The target is a ribosomal biogenesis protein from Ferroplasma sp., possibly just one domain of it. The site is a mostly helical surface that includes both hydrophobic and positively charged side chains.

Target sequence: MYSVRKEIDSIINIYLEKLVSIYTLLDIKYSNDPCLYFSRLKNAGLNEVDGRAAEMGSSLCAFRAYLDTYLRNEIEDYMPSTVHLIGPGLSLDFLLKAGSLKNLVKYPSGTLQILGAEKAFFNHMRKGTPPPKHGIIFNYPGLSALPPNKRGKVARTIANKMAITLKMDYFKTGGNIDSMISEIKNRMSDQV

Starting minibinder, 63 residues: SKPFEAANLLDAIADGKVDEDEFKRRMEEIVDGDHELARMFLNAMGDLFLDDDQLQRLLARFQ

Every structure and outcome here comes from computation, not from measurement. Site residues on the target are all numbered above 100, and lower numbers belong to the binder. Each variant is built on, and compared with, the incumbent, the best design so far. The starting design has no reliable pose, so its contacts are unknown.

The first variant has leucine in place of Ala14 in helix 1, valine in place of Ala44 in helix 3 and asparagine in place of Asp47 in the following loop. As modeled, this appears to impair binding. The added hydrophobic bulk yields no dependable pose.

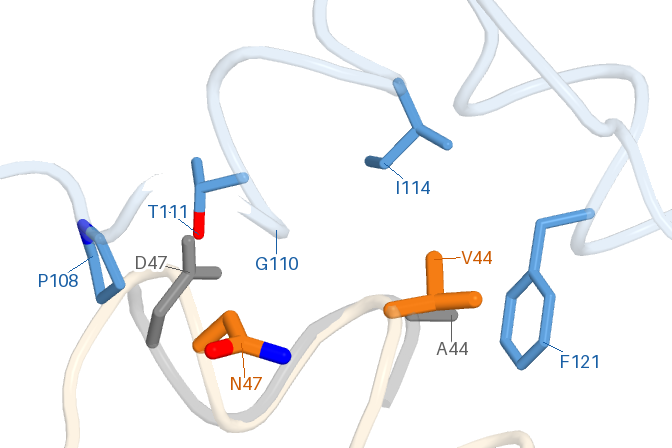
Valine in place of Ala44 and asparagine in place of Asp47 near target Ile114 and Phe121, with the old binder laid onto the new pose (old side chains gray, new ones orange, target residues blue). These views use one predicted model apiece and draw its polar contacts as dashes; the text follows the consensus of the predictions, so the two can differ.

Next, tyrosine goes in place of Phe4 and Asp15 in helix 1 and Leu37 in helix 3. Following these changes, the target is predicted to be bound worse than by the incumbent. The binder's placement stays uncertain, so contacts offer no explanation.

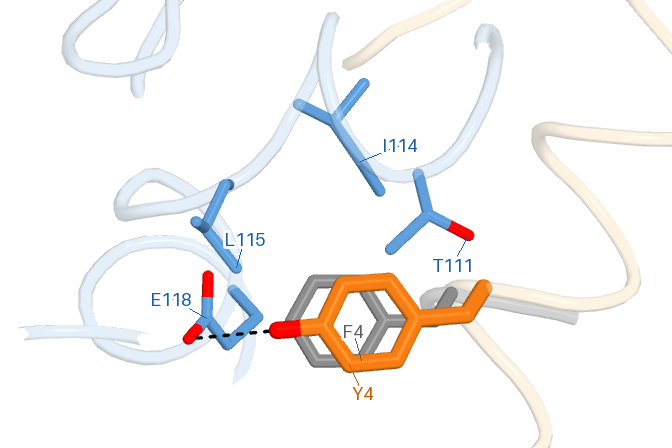
Tyrosine in place of Phe4, with target Thr111, Ile114, Leu115 and Glu118.

Another variant has glycine in place of Ala14, glutamine in place of helix 3's Met45 and alanine in place of the loop's Leu48. It shows reduced predicted binding. No clear pose emerges, though all three changes remove hydrophobic surface, and glycine tends to destabilize helices.

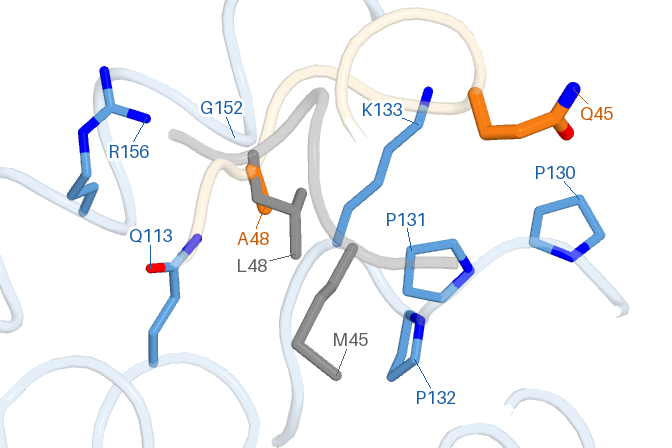
Alanine in place of Leu48 and glutamine in place of Met45, with target Gln113, Pro132 and Gly152.

Helix 1 takes arginine in place of Pro3, histidine in place of Phe4 and glutamate in place of Asp15, while the loop takes leucine in place of Phe49. This renders the binder less potent in the prediction. The start of helix 1 is more polar, and the docking remains unresolved.

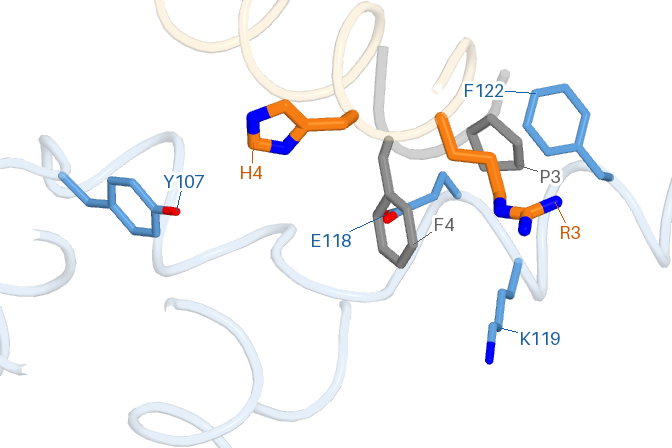
Arginine in place of Pro3 and histidine in place of Phe4 near target Glu118 and Phe122, with the old binder laid onto the new pose.

Leucine in place of Phe4 and glutamate in place of both Asp11 (helix 1) and Phe41 (helix 3) are worth a look: together they impair predicted binding. There is no trustworthy pose to interpret, although trading an aromatic ring for a charge could disturb the binder's own packing.

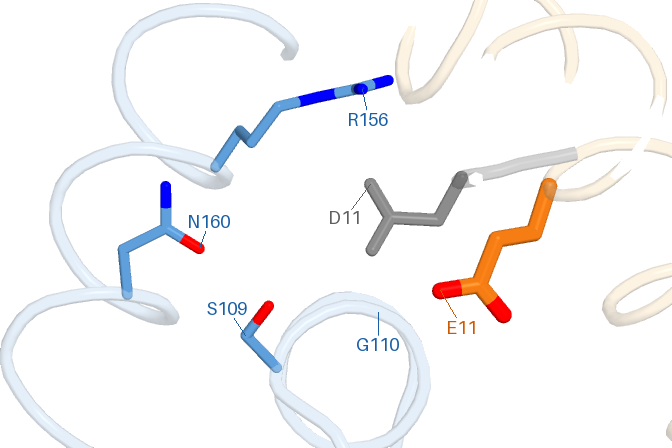
Glutamate in place of Asp11, with target Ser109, Gly110, Arg156 and Asn160.

Methionine in place of Phe41 comes with three loop changes: leucine in place of Asp47, glutamine in place of Leu48 and tyrosine in place of Phe49. Predicted affinity goes down. The pose is still undefined, and the starting design remains the incumbent.

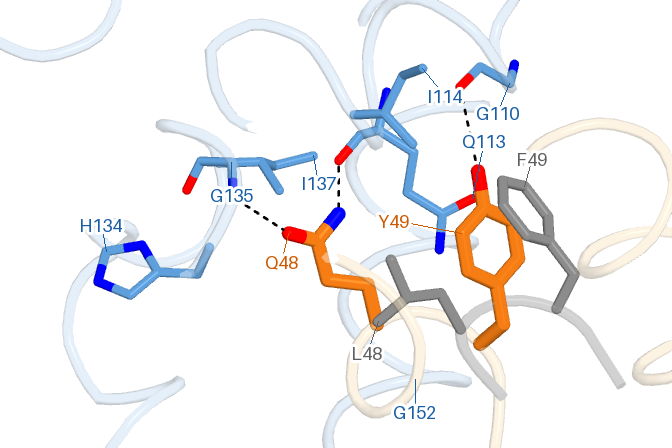
Glutamine in place of Leu48 and tyrosine in place of Phe49, with target Gln113, Ile114 and Gly152.

The next variant has asparagine in place of Asp11 and phenylalanine in place of both Ala44 and Met45. In the model, this appears to enhance binding greatly, and it becomes the incumbent.

A defined pose now appears. Phe44 lies against target Ala120, Phe121, His124 and Pro132, and Phe45 against Ile114 and Phe121. Asn11 hydrogen-bonds to target Ser109 and Arg156 and rests on Gly110. The two rings plausibly cover a hydrophobic patch while the amide anchors its polar edge, but the three contributions cannot be separated.

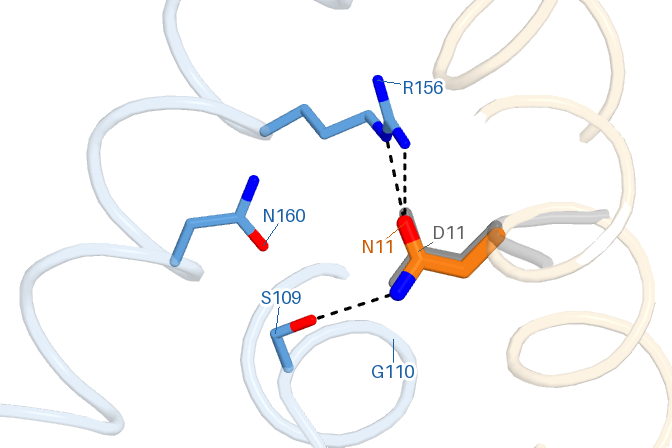
Asparagine in place of Asp11, with target Ser109, Gly110, Arg156 and Asn160.

Isoleucine goes in place of Pro3, which touches target Glu118 and Phe122, and threonine in place of Leu37, which touches Phe121 and Met125. Glycine goes in place of Leu48, whose backbone hydrogen-bonds to Gln113. Following these changes, the target is predicted to be bound better, and all three carry forward.

Ile3 meets target Ile114, Glu118 and Phe121, Thr37 only grazes Met125, and Gly48 keeps the backbone bond. The binder's Phe45 gains Ala117, and its Met40 trades Phe121 for His124. Ile3 may extend the hydrophobic cluster, and glycine may let the loop settle.

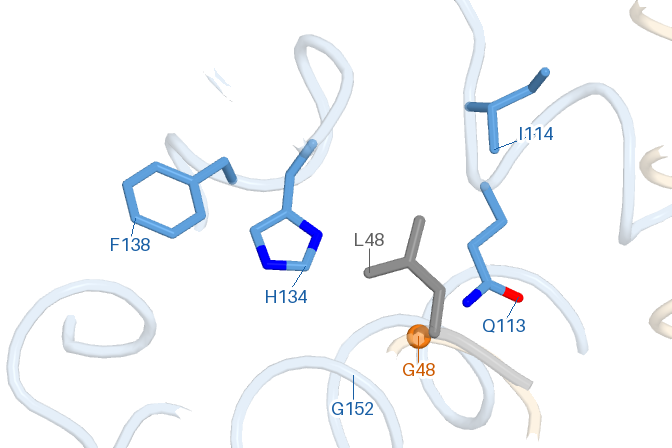
Glycine in place of Leu48, with target Gln113, Ile114 and Gly152.

A further variant has leucine in place of Asn43, which only brushes target Lys133, and methionine in place of Phe44, which now touches Ala120, Phe121, His124, Pro131 and Lys133. It also has tyrosine in place of Phe49, which lies on Gly110, Gln113 and Ile114. It shows sharply reduced predicted binding.

Met44 retains only Phe121 and Pro131, and Leu43 stays peripheral. Tyr49 hydrogen-bonds to Gln113 and the Gly110 backbone but leaves Ile114. The new bonds apparently cannot make up for the lost packing.

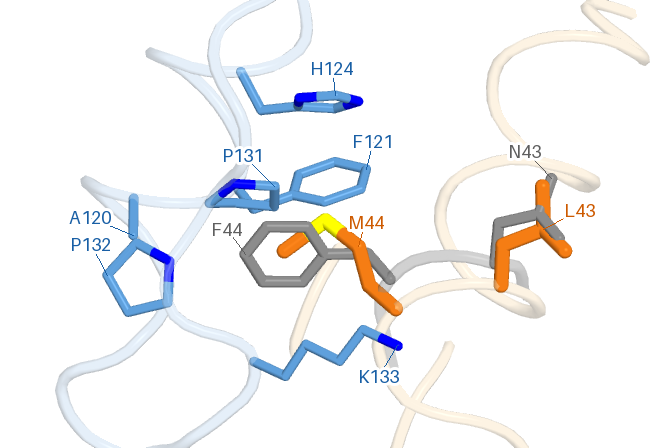
Methionine in place of Phe44 and leucine in place of Asn43, with target Phe121, His124, Pro131 and Lys133.

Valine goes in place of Phe44, with its broad contact around target Phe121, and isoleucine in place of Phe45, which covers Ile114, Ala117 and Phe121. Glutamate goes in place of Asp47, which skims Lys133 and Gly152. This renders the binder far less potent in the model.

Val44 reaches only Phe121 and Pro131, Ile45 holds no lasting contact, and Glu47 merely skims Pro148 and Asn149. The binder's Ile3 also loses Glu118. Short, branched side chains seem unable to span what the rings cover.

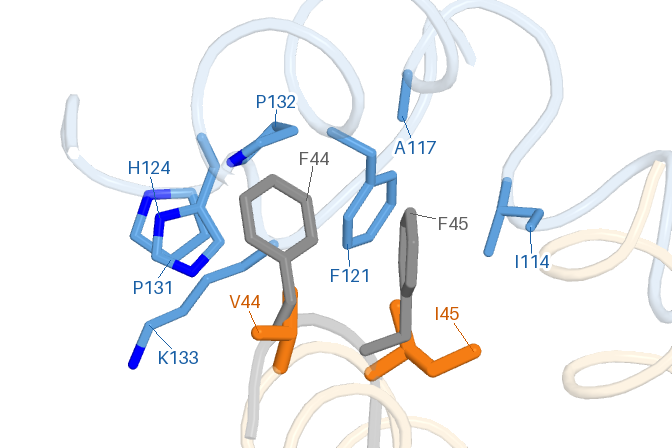
Valine in place of Phe44 and isoleucine in place of Phe45, with target Ile114, Ala117, Phe121 and His124.

Leucine in place of Met40, methionine in place of Phe44 and valine in place of Phe49 alter the contacts with target His124 and Met125, the Phe121 patch and the Gln113 region, respectively. The set is worth a look, because it severely impairs predicted binding. The binder no longer docks reliably, perhaps because two interface rings go at once.

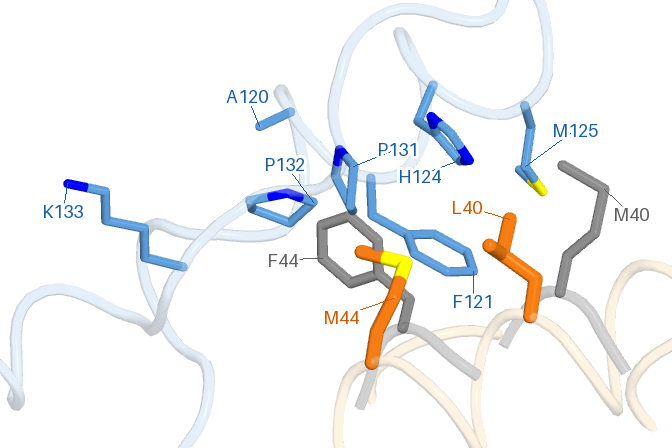
Methionine in place of Phe44 and leucine in place of Met40, with target Phe121, His124 and Met125.

Phenylalanine goes in place of Ile3 and leucine in place of Ala7, both of which touch target Ile114. Isoleucine in place of Met40 and arginine in place of Phe44 replace two residues that touch His124. Predicted affinity falls steeply. With no dependable pose, the cause is open: larger residues may crowd Ile114, and arginine brings charge to a largely hydrophobic patch beside Lys133.

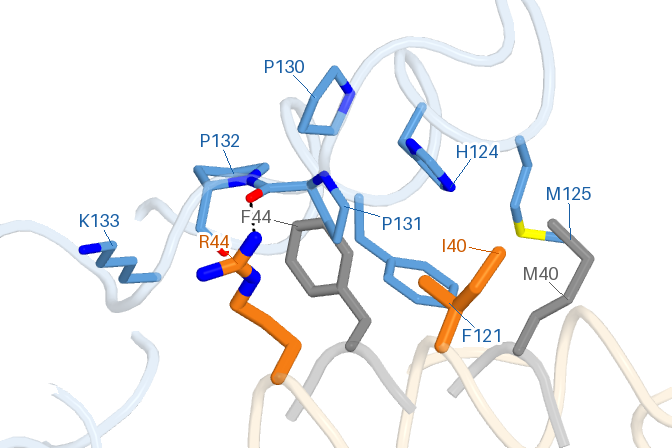
Arginine in place of Phe44 and isoleucine in place of Met40, with target Phe121, His124 and Lys133.

Helix 1 takes valine in place of Ala6, which has no stable contact, and aspartate in place of Asn8, which touches target Pro108 and hydrogen-bonds to Thr111. Valine also goes in place of Phe44 on the Phe121 patch, and aspartate in place of Gly48, bonded to Gln113. As modeled, this appears to impair binding heavily.

Val6 stays clear of the target, both aspartates keep the earlier hydrogen bonds, and Asp48 adds Gly152. Small contacts shift elsewhere, including Phe45 losing Ala117. Val44 again holds only Phe121 and Pro131, making the missing ring the leading suspect.

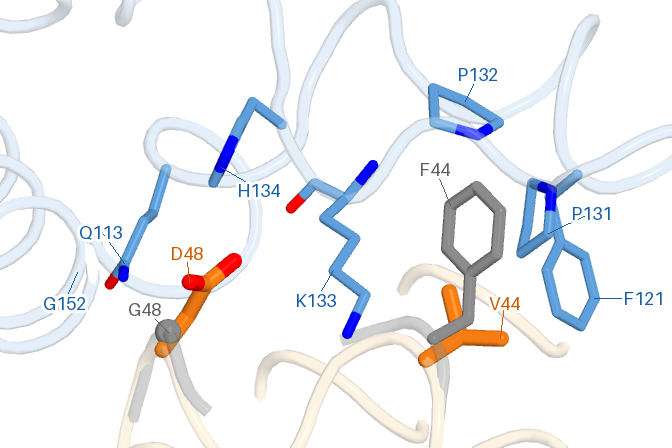
Valine in place of Phe44 and aspartate in place of Gly48, with target Gln113, Phe121, Pro131 and Gly152.

Arginine goes in place of Phe4, which lies across target Thr111, Ile114, Leu115 and Glu118. Tryptophan in place of Asp15 removes a salt bridge to Arg156, and isoleucine goes in place of Phe44 on the Phe121 patch. Following these changes, the target is expected to be bound far worse. No reliable pose survives, probably because three separate anchors change together.

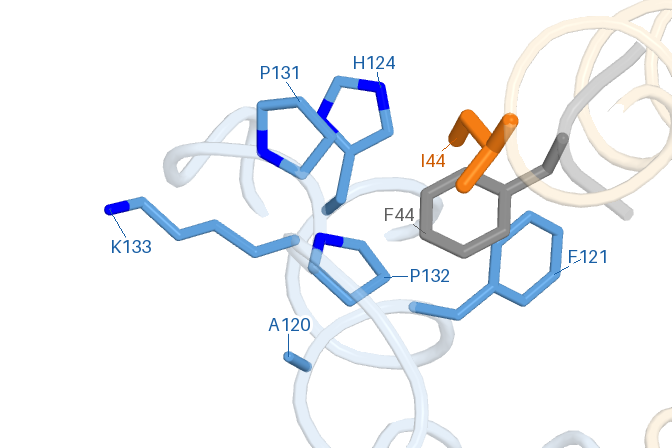
Isoleucine in place of Phe44, with target Ala120, Phe121, His124 and Pro131.

Another variant has isoleucine in place of Met40, methionine in place of Phe44 and alanine in place of Phe49, which touch target Met125, Phe121 and Ile114, respectively, among others. It shows greatly reduced predicted binding and no settled pose. This fits a need for a ring at position 44, though no variant changes that residue alone.

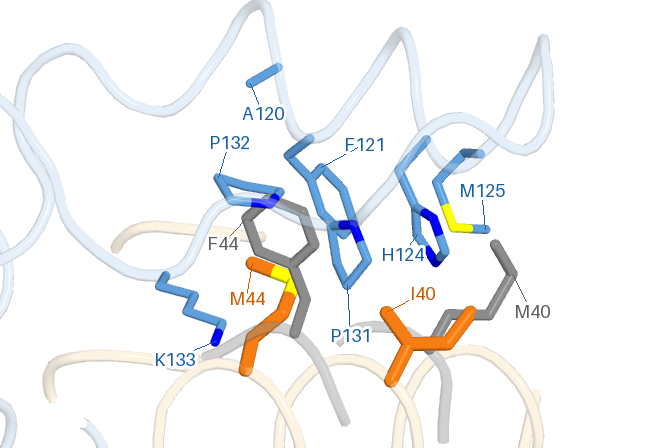
Methionine in place of Phe44 and isoleucine in place of Met40, with target Phe121, His124 and Met125.

Threonine goes in place of Phe4, which covers target Thr111, Ile114, Leu115 and Glu118. Tyrosine goes in place of Ala14, which grazes Arg156, and aspartate in place of Gly48, bonded to Gln113. This renders the binder much less potent in the prediction.

Thr4 keeps only Thr111, and the binder's Asn11 loses Gly110. Tyr14 rests on Arg156, while Asp48 swaps its Gln113 bond for a salt bridge to Lys133 and contact with Gly152. Phe44 is still present, so the loss may reflect the missing Phe4 ring, the loss of glycine in the loop, or both.

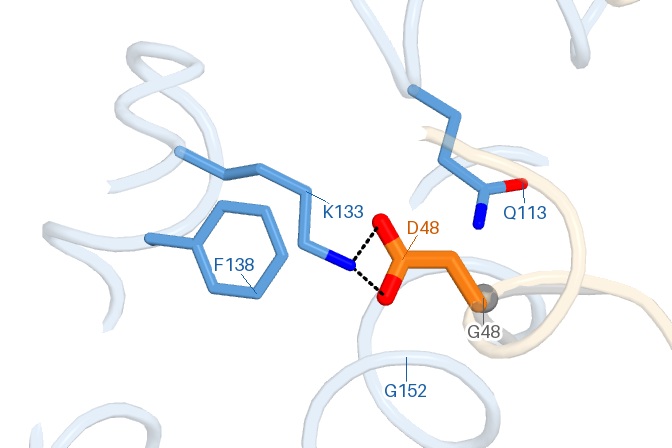
Aspartate in place of Gly48, with target Gln113, Lys133 and Gly152.

In helix 3, arginine goes in place of both Glu36, which has no stable contact, and Asn43, which brushes target Lys133. Tyrosine goes in place of Met40, which touches His124 and Met125, and aspartate in place of Phe49, which touches Gly110, Gln113 and Ile114. The set is worth a look, because it improves predicted binding, and it becomes the incumbent.

Tyr40 adds Phe121 to its position's contacts. Asp49 forms a salt bridge with Arg156, hydrogen-bonds to Gln113 and touches Gly152. The binder's Asn11 shifts its hydrogen bonds from Ser109 and Arg156 to Gln113 and Asn160, and Gly48 gives up its Gln113 bond. Neither arginine holds on to the target, so the added ring and charge pairing are the likelier causes, though neither is isolated.

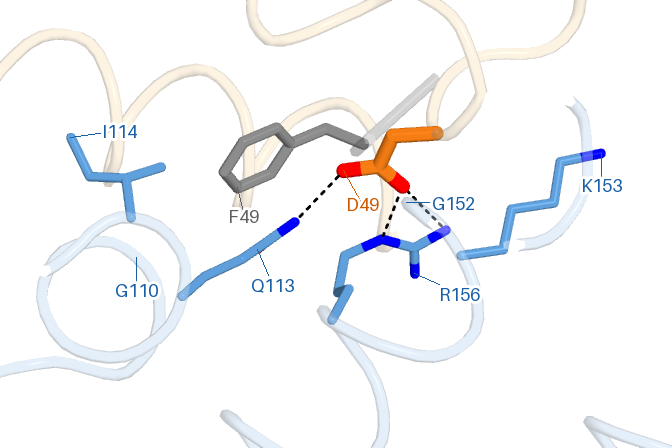
Aspartate in place of Phe49, with target Gln113, Gly152, Lys153 and Arg156.

This variant is the best overall, with a confidently modeled interface and far better predicted binding than the start.

Final sequence: SKIFEAANLLNAIADGKVDEDEFKRRMEEIVDGDHRTARYFLRFFGDGDLDDDQLQRLLARFQ

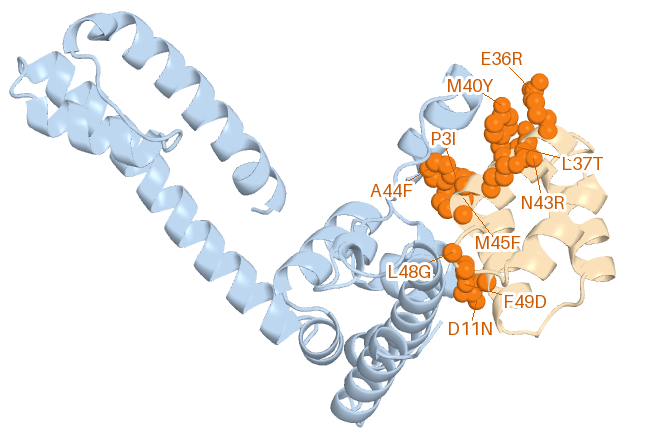
The final complex, with the target pale blue, the binder pale orange and side chains that differ from the start as orange spheres.

The predictions favor a hydrophobic, largely aromatic cluster over target Ile114 and Phe121. Binder helix 3 supplies Tyr40, Phe41, Phe44 and Phe45, all touching Phe121. Helix 1 adds Ile3, Phe4 and the small Ala7 around Ile114.

Beside this cluster, they favor amides and acids. The binder's Asn8 hydrogen-bonds to target Gly110 and Thr111, and Asn11 to Gln113 and Asn160. Asp15 and Asp49 pair with target Arg156, and Asp51 with Lys153. Glycine suits position 48, where its backbone bonds to that of target Gly152 and Lys153.

The predictions argue most consistently against replacing Phe44 with an aliphatic or charged residue. They also disfavor giving up Phe4 or Phe45, putting aspartate at 48, or swapping Phe49 for a smaller hydrophobic residue. Since changes always come in groups, each of these preferences is an inference.